# A nanobody interface with a bacterial DUF2442 domain-containing protein

Target, a bacterial DUF2442 domain-containing protein: MYWDVKSVKPLPDFRIYVEIEDGRKGIFDLNPFLDHGVFRELRDVHYFNRVGILFGAITWPNEQDIAPETLLSGMTPVESTASNRVGNGF

Starting nanobody (numbered sequentially, not by an antibody scheme): DVQLVESGGGLVQPGGSLRLSCAASGFTSSIRYMGWFRQAPGKEREFIGGIRLSDDRLYYAVSVKGRFTISRDNSKNTLYLQMNSLRPEDTAVYYCAAIRRLDGSVNLLSVYWGQGTLVTVSS

Backbone model:
Amino acid sequence: MYWDVKSVKPLPDFRIYVEIEDGRKGIFDLNPFLDHGVFRELRDVHYFNRVGILFGAITWPNEQDIAPETLLSGMTPVESTASNRVGNGF
Amino acid sequence: DVQLVESGGGLVQPGGSLRLSCAASGFTSSIRYMGWFRQAPGKEREFIGGIRLSDDRLYYAVSVKGRFTISRDNSKNTLYLQMNSLRPEDTAVYYCAAIRRLDGSVNLLSVYWGQGTLVTVSS
Repeated sequence: MYWDVKSVKPLPDFRIYVEIEDGRKGIFDLNPFLDHGVFRELRDVHYFNRVGILFGAITWPNEQDIAPETLLSGMTPVESTASNRVGNGF
Repeated sequence: DVQLVESGGGLVQPGGSLRLSCAASGFTSSIRYMGWFRQAPGKEREFIGGIRLSDDRLYYAVSVKGRFTISRDNSKNTLYLQMNSLRPEDTAVYYCAAIRRLDGSVNLLSVYWGQGTLVTVSS
């Protein structure tokens, strides 16, 4: 089972910011994959920044694909600003 | 072998409509999607829209949402692209595609392409 990606934005240092259709948000680090066969092309920052979504999954124009299970298991959750305000107790 | 045969292309006036068909055969269980792409001269191939085969969920590019409609016939062997309100900018070769996605890890998508059908929108 997997969840469709709602949005993606490229970040510095070969990371992507991802929002899932169910509202989860996170950062996925592509660095572990940059020596992995077809993902070597992503080392070009101009090409990396062309990340998009095809059929609800992260893709690049030359068809590099992150399986939804890999994305979900590997992304680091990003807490919301509202959560920070509620939990603010020094 | 995956085979995809497009038909229905032709010359149409601006504001007109066309319906493209894609007859498909030879699918394996790893074929998860069918879709339509187009390529205008000198441009990269552009995703138009498609369908997830497991549940018929539809996907559309923003550029065509509201003008183009994707459907399948009852036998599920034919994918349709209904194109309405056509503009000269829609002139392109339209390709049917079948998309294989492997479970797990990072991969290259395997895309099986038809030969394409030319759509020309001109007065």

The interfaces were modelled and the effects on binding computed from them, with nothing measured.

## The CDR loops around target D4, F55 and D65

The first variant combined Y33W in CDR1 with L109V in CDR3 and came out far behind the starting design in the prediction. Binder Y33 had rested against target F55, while L109 had lain against target D65 and shared a backbone hydrogen bond with target E63. The variant could not be placed reliably on the target, so no new contacts explained the loss.

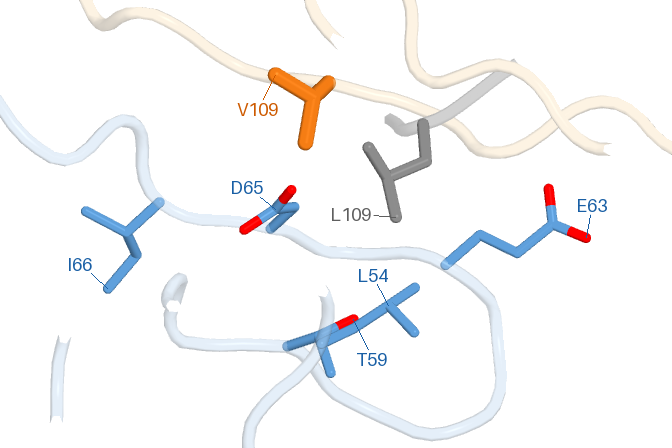
L109V near target L54, T59, E63, D65 and I66, with the old side chain in gray, the new one in orange and target residues in blue. Dashes in these pictures mark polar contacts in a single prediction; the text goes by what most predictions agree on, which may be fewer bonds.

R57K in CDR2 with R101S in CDR3 was computed to be unfavorable. The arginines had formed salt bridges, R57 with target D4 and R101 with target D65. No dependable model of the new complex emerged, but lysine keeps a positive charge and serine does not, making R101S the likelier cause.

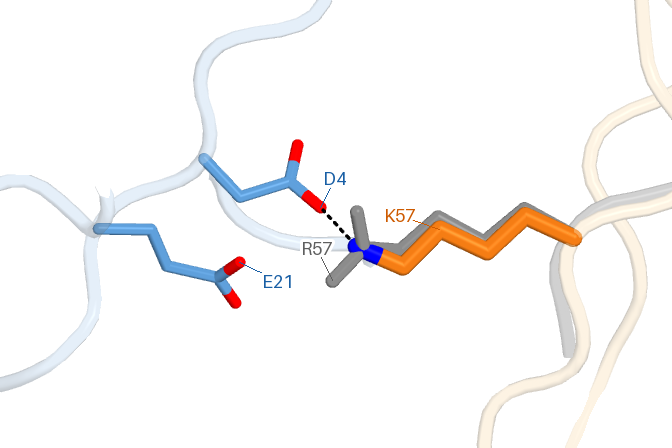
R57K beside target D4 and E21.

Pairing Y33I with G104L in CDR3 gave a large predicted loss. The first replacement took an aromatic ring away from target F55, and the second added a side chain where glycine had only grazed target A67 and T70. The resulting binding mode was too uncertain to show which mattered, and the starting design remained the running best.

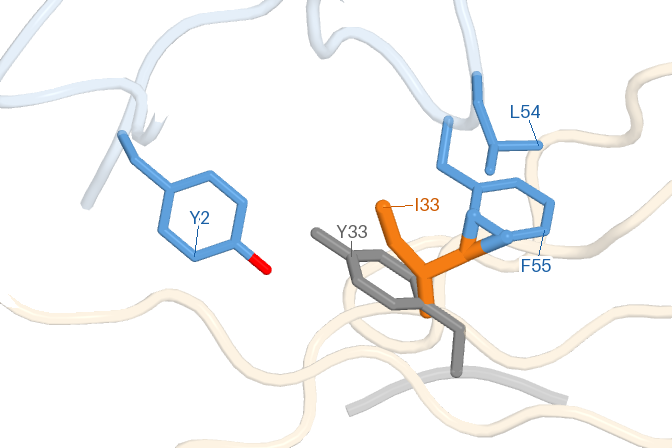
Y33I with target Y2, L54 and F55.

## Contacts with the target's acidic residues

D103E and V111I, both in CDR3, came out ahead in the prediction and were carried forward. Binder I111 lay against target E63, as valine had. D103 had lacked a stable partner, and the longer E103 approached target E69, a pairing of like charges that would not itself explain a gain. The benefit may have been indirect, since binder R101 gained hydrogen bonds to the backbone of target L54 and F55 and settled against target D65.

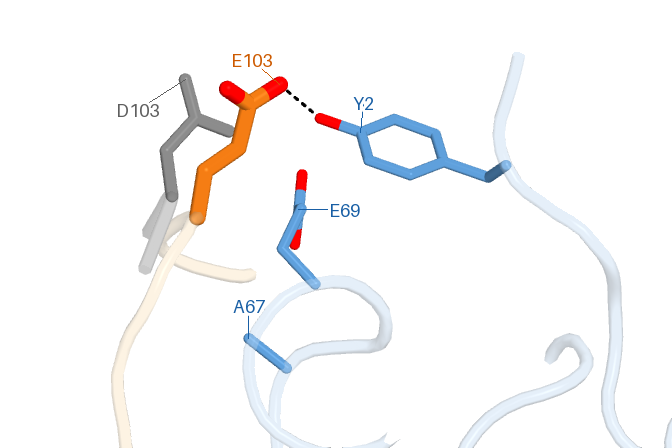
D103E near target Y2, A67 and E69.

On this new running best, the CDR3 replacements S105D and L109D produced a predicted loss. They kept their backbone hydrogen bonds, to target A67 and E63 respectively, and D105 still bonded to target T70. However, D109 put a negative charge beside target D65, and binder R101 lost its packing on that residue and its bond to the target F55 backbone. Repulsion from this acidic stretch was a plausible cause.

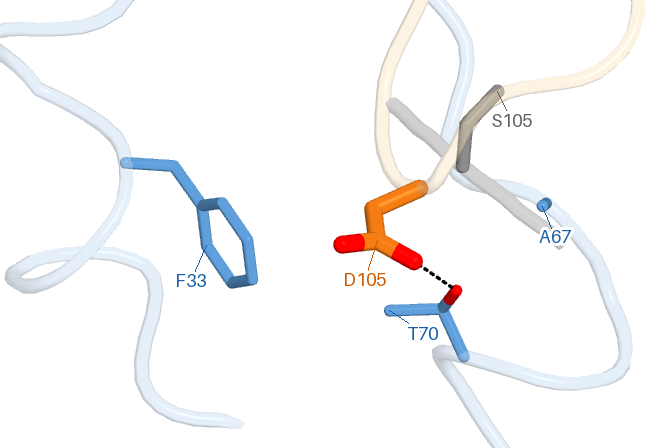
S105D among target F33, A67 and T70.

R57K, this time with G104A, left the prediction essentially unchanged, and neither replacement was kept. In the running best, R57 formed salt bridges with target D4 and E21, and lysine preserved them. A104 lost the backbone hydrogen bond that glycine made to target E69 and only brushed target A67 and T70. The apparent tolerance of lysine added to the suspicion that R101S had caused the earlier loss.

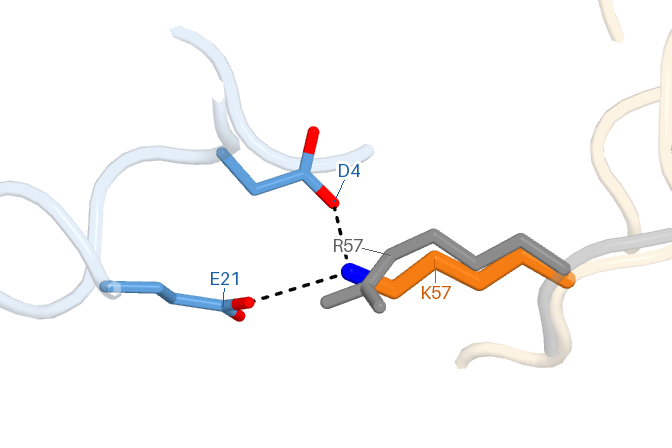
R57K shown with target D4 and E21.

## CDR3 between target F33, F39 and D65

V106I with L108K in CDR3 brought a large predicted gain and became the running best. Binder V106 had sat against the hydrophobic target residues F33, F39 and I66, and isoleucine kept these contacts while also reaching target T70. K108 lay along target V38 and E63 as leucine had, although its contact with target Q64 was gone, as was the packing of binder R101 on target D65. Fuller hydrophobic packing and a positive charge near an acidic surface could both have helped, but K108 showed no salt bridge and neither replacement was tried alone.

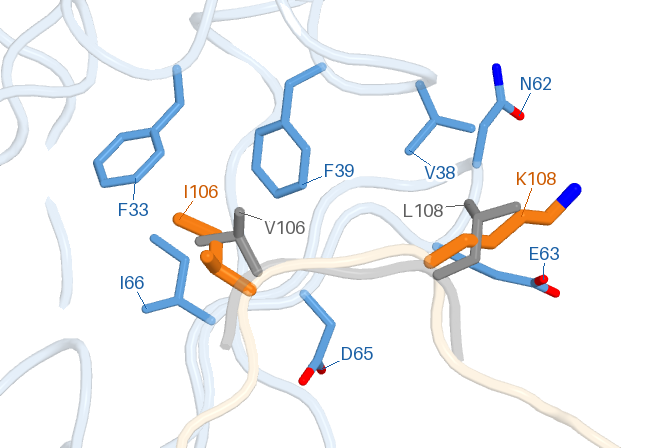
V106I and L108K with target F33, V38, F39, E63 and I66.

R52N in CDR2 together with R101Y was computed to be strongly unfavorable. Binder R52 had formed a salt bridge with target D4, whereas asparagine found no lasting partner. R101 had bridged to target D65, touched target A57 and bonded to the backbone of target L54 and F55. Tyrosine instead lay against target P68 and hydrogen-bonded to target E69. Binder R57 also lost its bridge to target E21, so the new contacts probably could not repay the missing charge pairs.

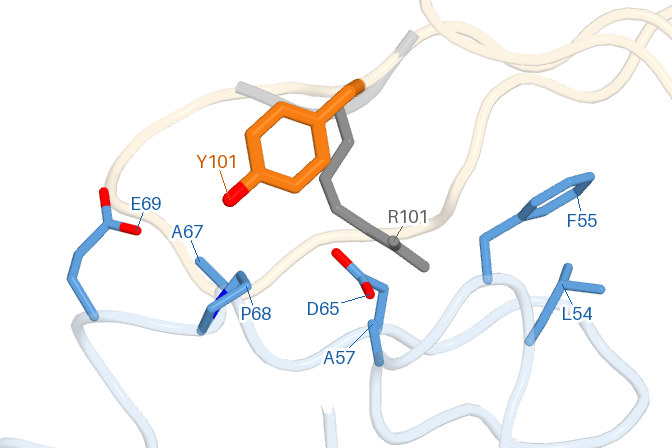
R101Y with target L54, F55, A57, D65, P68 and E69.

The variant carrying I106T and I111T fell far behind in the prediction. T106 still met target F33 and F39 but no longer reached target I66 or T70. T111 gained a hydrogen bond to target E63, which isoleucine now only skimmed, while binder R101 lost its bonds to the target backbone. A smaller, more polar side chain at 106 likely suited the hydrophobic patch poorly.

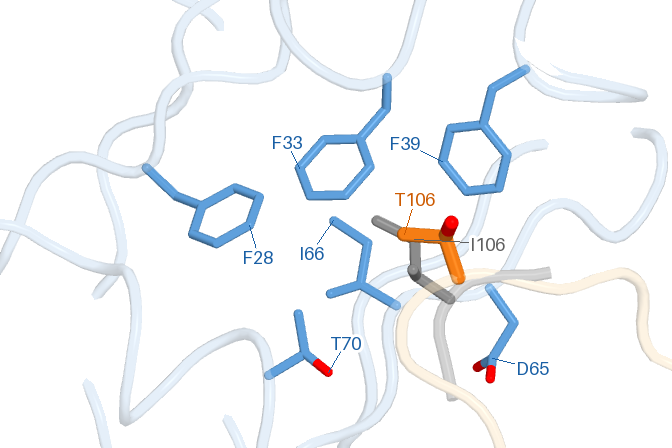
I106T near target F28, F33, F39, I66 and T70.

I99V in CDR3 with I106D also led to a large predicted loss. Valine maintained the contact of I99 with target F55. Aspartate, by contrast, gave up the hydrophobic patch and made only glancing contact with target D65 and A67. Backbone hydrogen bonds from binder G104 to target E69 and from binder S105 to target A67 and T70 went too, suggesting that a charge at 106 unsettled the adjoining loop.

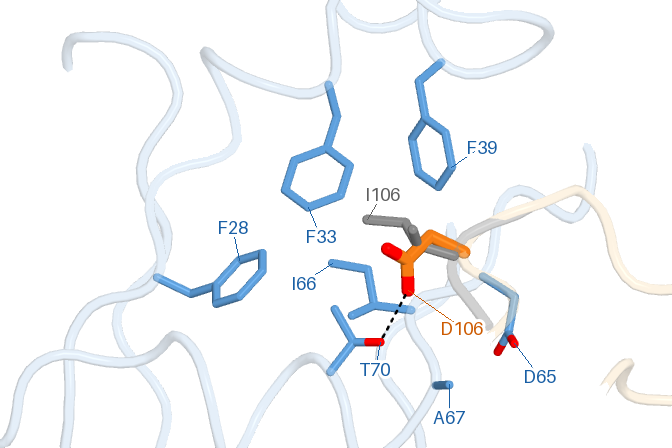
I106D with target F33, F39, D65, I66, A67 and T70.

## CDR1 at target F55 and the CDR3 backbone

Y33T and G104W together came out behind in the prediction. T33 still touched target F55, and W104 retained the backbone hydrogen bonds to target E69 and T70 while adding packing against E69. Binder R101 lost its bond to the target F55 backbone. Since the loop accommodated a bulky residue at 104 here, the smaller side chain at 33 may have been responsible.

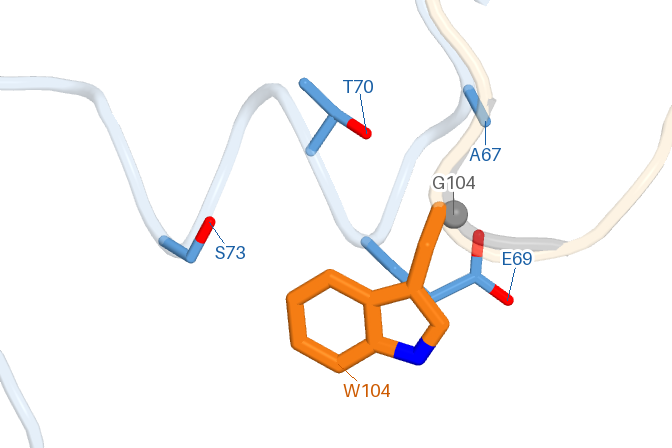
G104W beside target A67, E69, T70 and S73.

For Y33F with L109K, the predicted loss was large. Phenylalanine stayed against target F55. K109 kept the backbone bond with target E63, but its packing moved from target D65 to E63, and it hydrogen-bonded to target T59. Meanwhile, binder R101 lost its bonds to target L54 and F55, and binder G104 its bond to target E69. A positive charge at 109 may therefore have disturbed CDR3 despite the acidic surroundings.

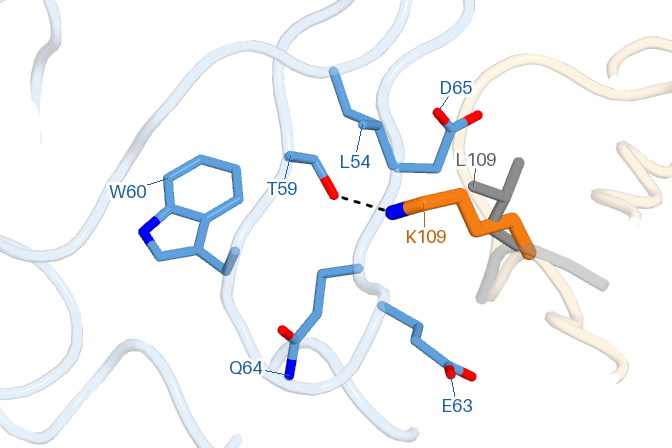
L109K among target L54, T59, W60, E63 and D65.

Y33M combined with E103N was computed to be highly unfavorable. Methionine still contacted target F55. Binder E103 had packed against target E69 despite their like charges, whereas N103 made no consistent contact. The same hydrogen bonds from binder R101 and G104 disappeared as in the previous variant, so any relief from repulsion was apparently outweighed.

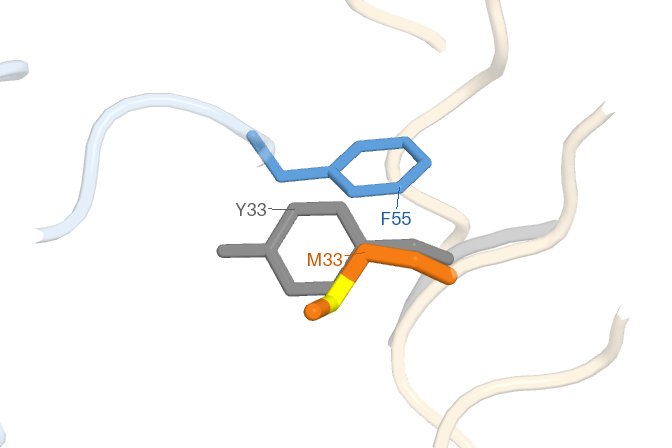
Y33M next to target F55.

R101S, now joined by the reversion K108L, landed far behind the running best in the prediction. Serine replaced none of the arginine's contacts with target L54, F55, A57 and D65. L108 touched target V38 but not E63, and binder I106 traded target I66 for target H36. This fitted a role for R101 in anchoring the loop, though losing the lysine could also have contributed.

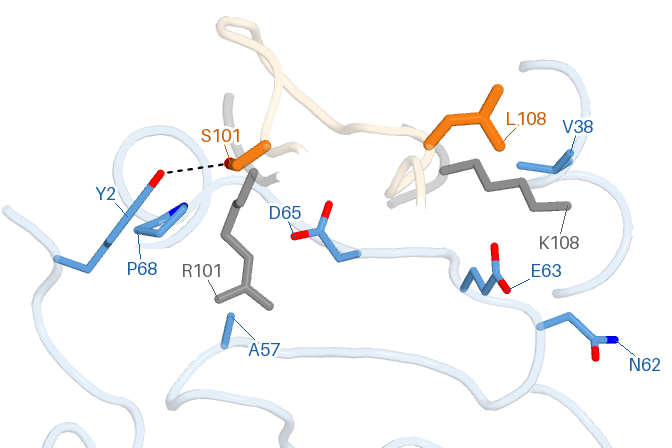
R101S and K108L with target V38, A57, E63, D65 and P68.

Y33S with G104P resulted in a large predicted loss. Tyrosine had packed against target F55, and the glycine backbone had bonded to target E69 and T70, but the variant had no reliable bound arrangement to compare. Serine offers little packing surface, and proline restricts the backbone and lacks an amide hydrogen, so either could have been at fault.

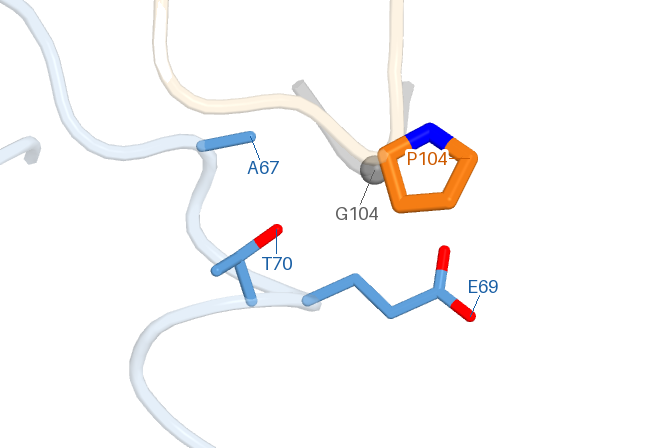
G104P near target A67, E69 and T70.

## CDR3 along target E63 to T70, and CDR2 at target D4

K108L and L109D were computed to be strongly unfavorable as a pair. L108 kept contact with target V38 and E63, and D109 kept its backbone bond with target E63 but again sat close to the like charge of target D65. Binder R57 lost its bridge to target E21, and binder R101 its bond to target F55. Removing a positive charge while adding a negative one probably worked against this acidic strand.

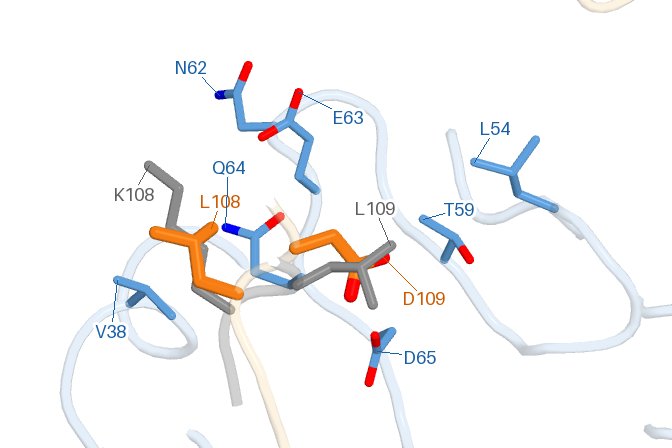
L109D and K108L with target V38, L54, T59, E63 and D65.

In CDR2, I51Y with Y59V came out far behind in the prediction. Binder I51 had scarcely reached target F55, whereas Y59 had packed on target F55 and D4 and hydrogen-bonded to the latter. Valine lacks both the ring and the hydroxyl, which offered a possible explanation, but the new complex was too uncertain to confirm it.

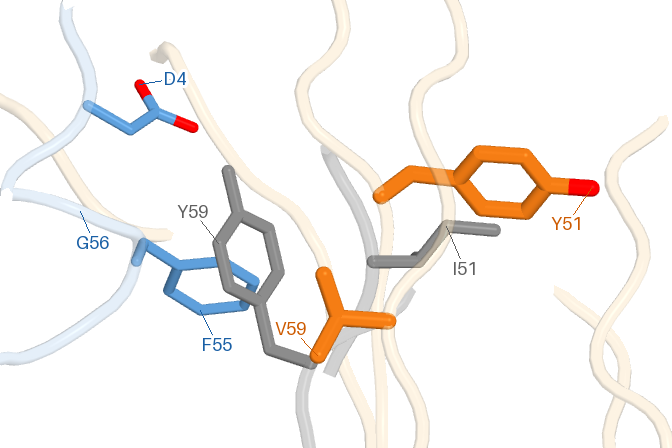
Y59V and I51Y near target D4, F55 and G56.

S105G with K108N gave a large predicted loss. Glycine preserved the backbone hydrogen bonds of S105 to target A67 and T70, but neighboring G104 lost its own to target E69 and T70. N108 touched target V38 without reaching target E63. Greater loop flexibility and a shorter, uncharged side chain at 108 were both possible causes.

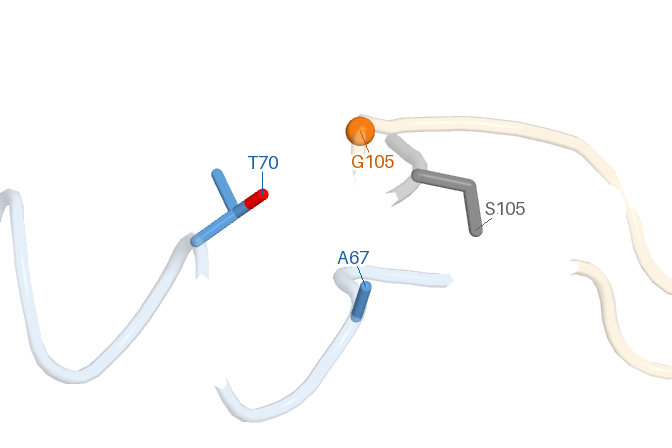
S105G beside target A67 and T70.

## The whole interface

The best design overall carried D103E, V106I, L108K and V111I. It came out far ahead of the starting nanobody in the prediction, and its interface was modelled with moderate confidence.

Final sequence: DVQLVESGGGLVQPGGSLRLSCAASGFTSSIRYMGWFRQAPGKEREFIGGIRLSDDRLYYAVSVKGRFTISRDNSKNTLYLQMNSLRPEDTAVYYCAAIRRLEGSINKLSIYWGQGTLVTVSS

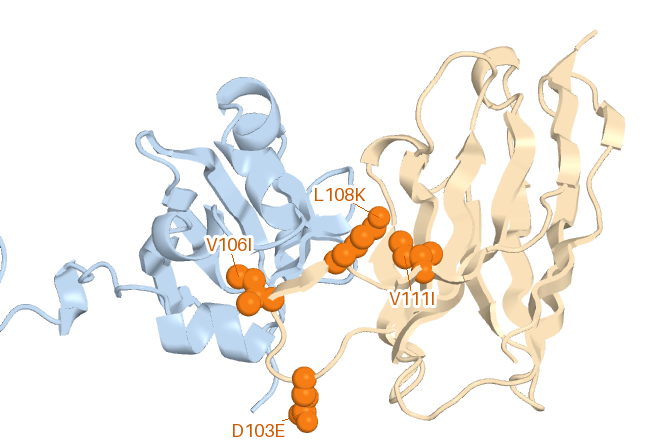
The final complex, with the target in pale blue, the binder in pale orange and side chains that differ from the start as orange spheres.

The predictions favored a CDR3 whose backbone at S105, N107 and L109 paired with target A67, D65 and E63. Along it, they favored a hydrophobic isoleucine at 106 against target F33, F39 and I66, together with lysine at 108 over target V38 and E63, and leucine at 109. Arginine at 101 linked target D65 to the backbone of target L54 and F55. Binder E103 and I111 were favorable as a pair, though their own contacts did not show why.

Elsewhere, the favored design surrounded target F55 with the aromatic and hydrophobic side chains of Y33, framework F47, Y59 and I99. Positive charges at binder 52 and 57 met target D4, with 57 also reaching target E21 and apparently accepting lysine.

The predictions argued against a polar or acidic residue at binder 106, either charge at 109, and giving up R101 or K108. Every variant that replaced Y33 also fell behind, as did those replacing R52 or Y59. Because replacements always came in pairs, these preferences for single positions remain inferences.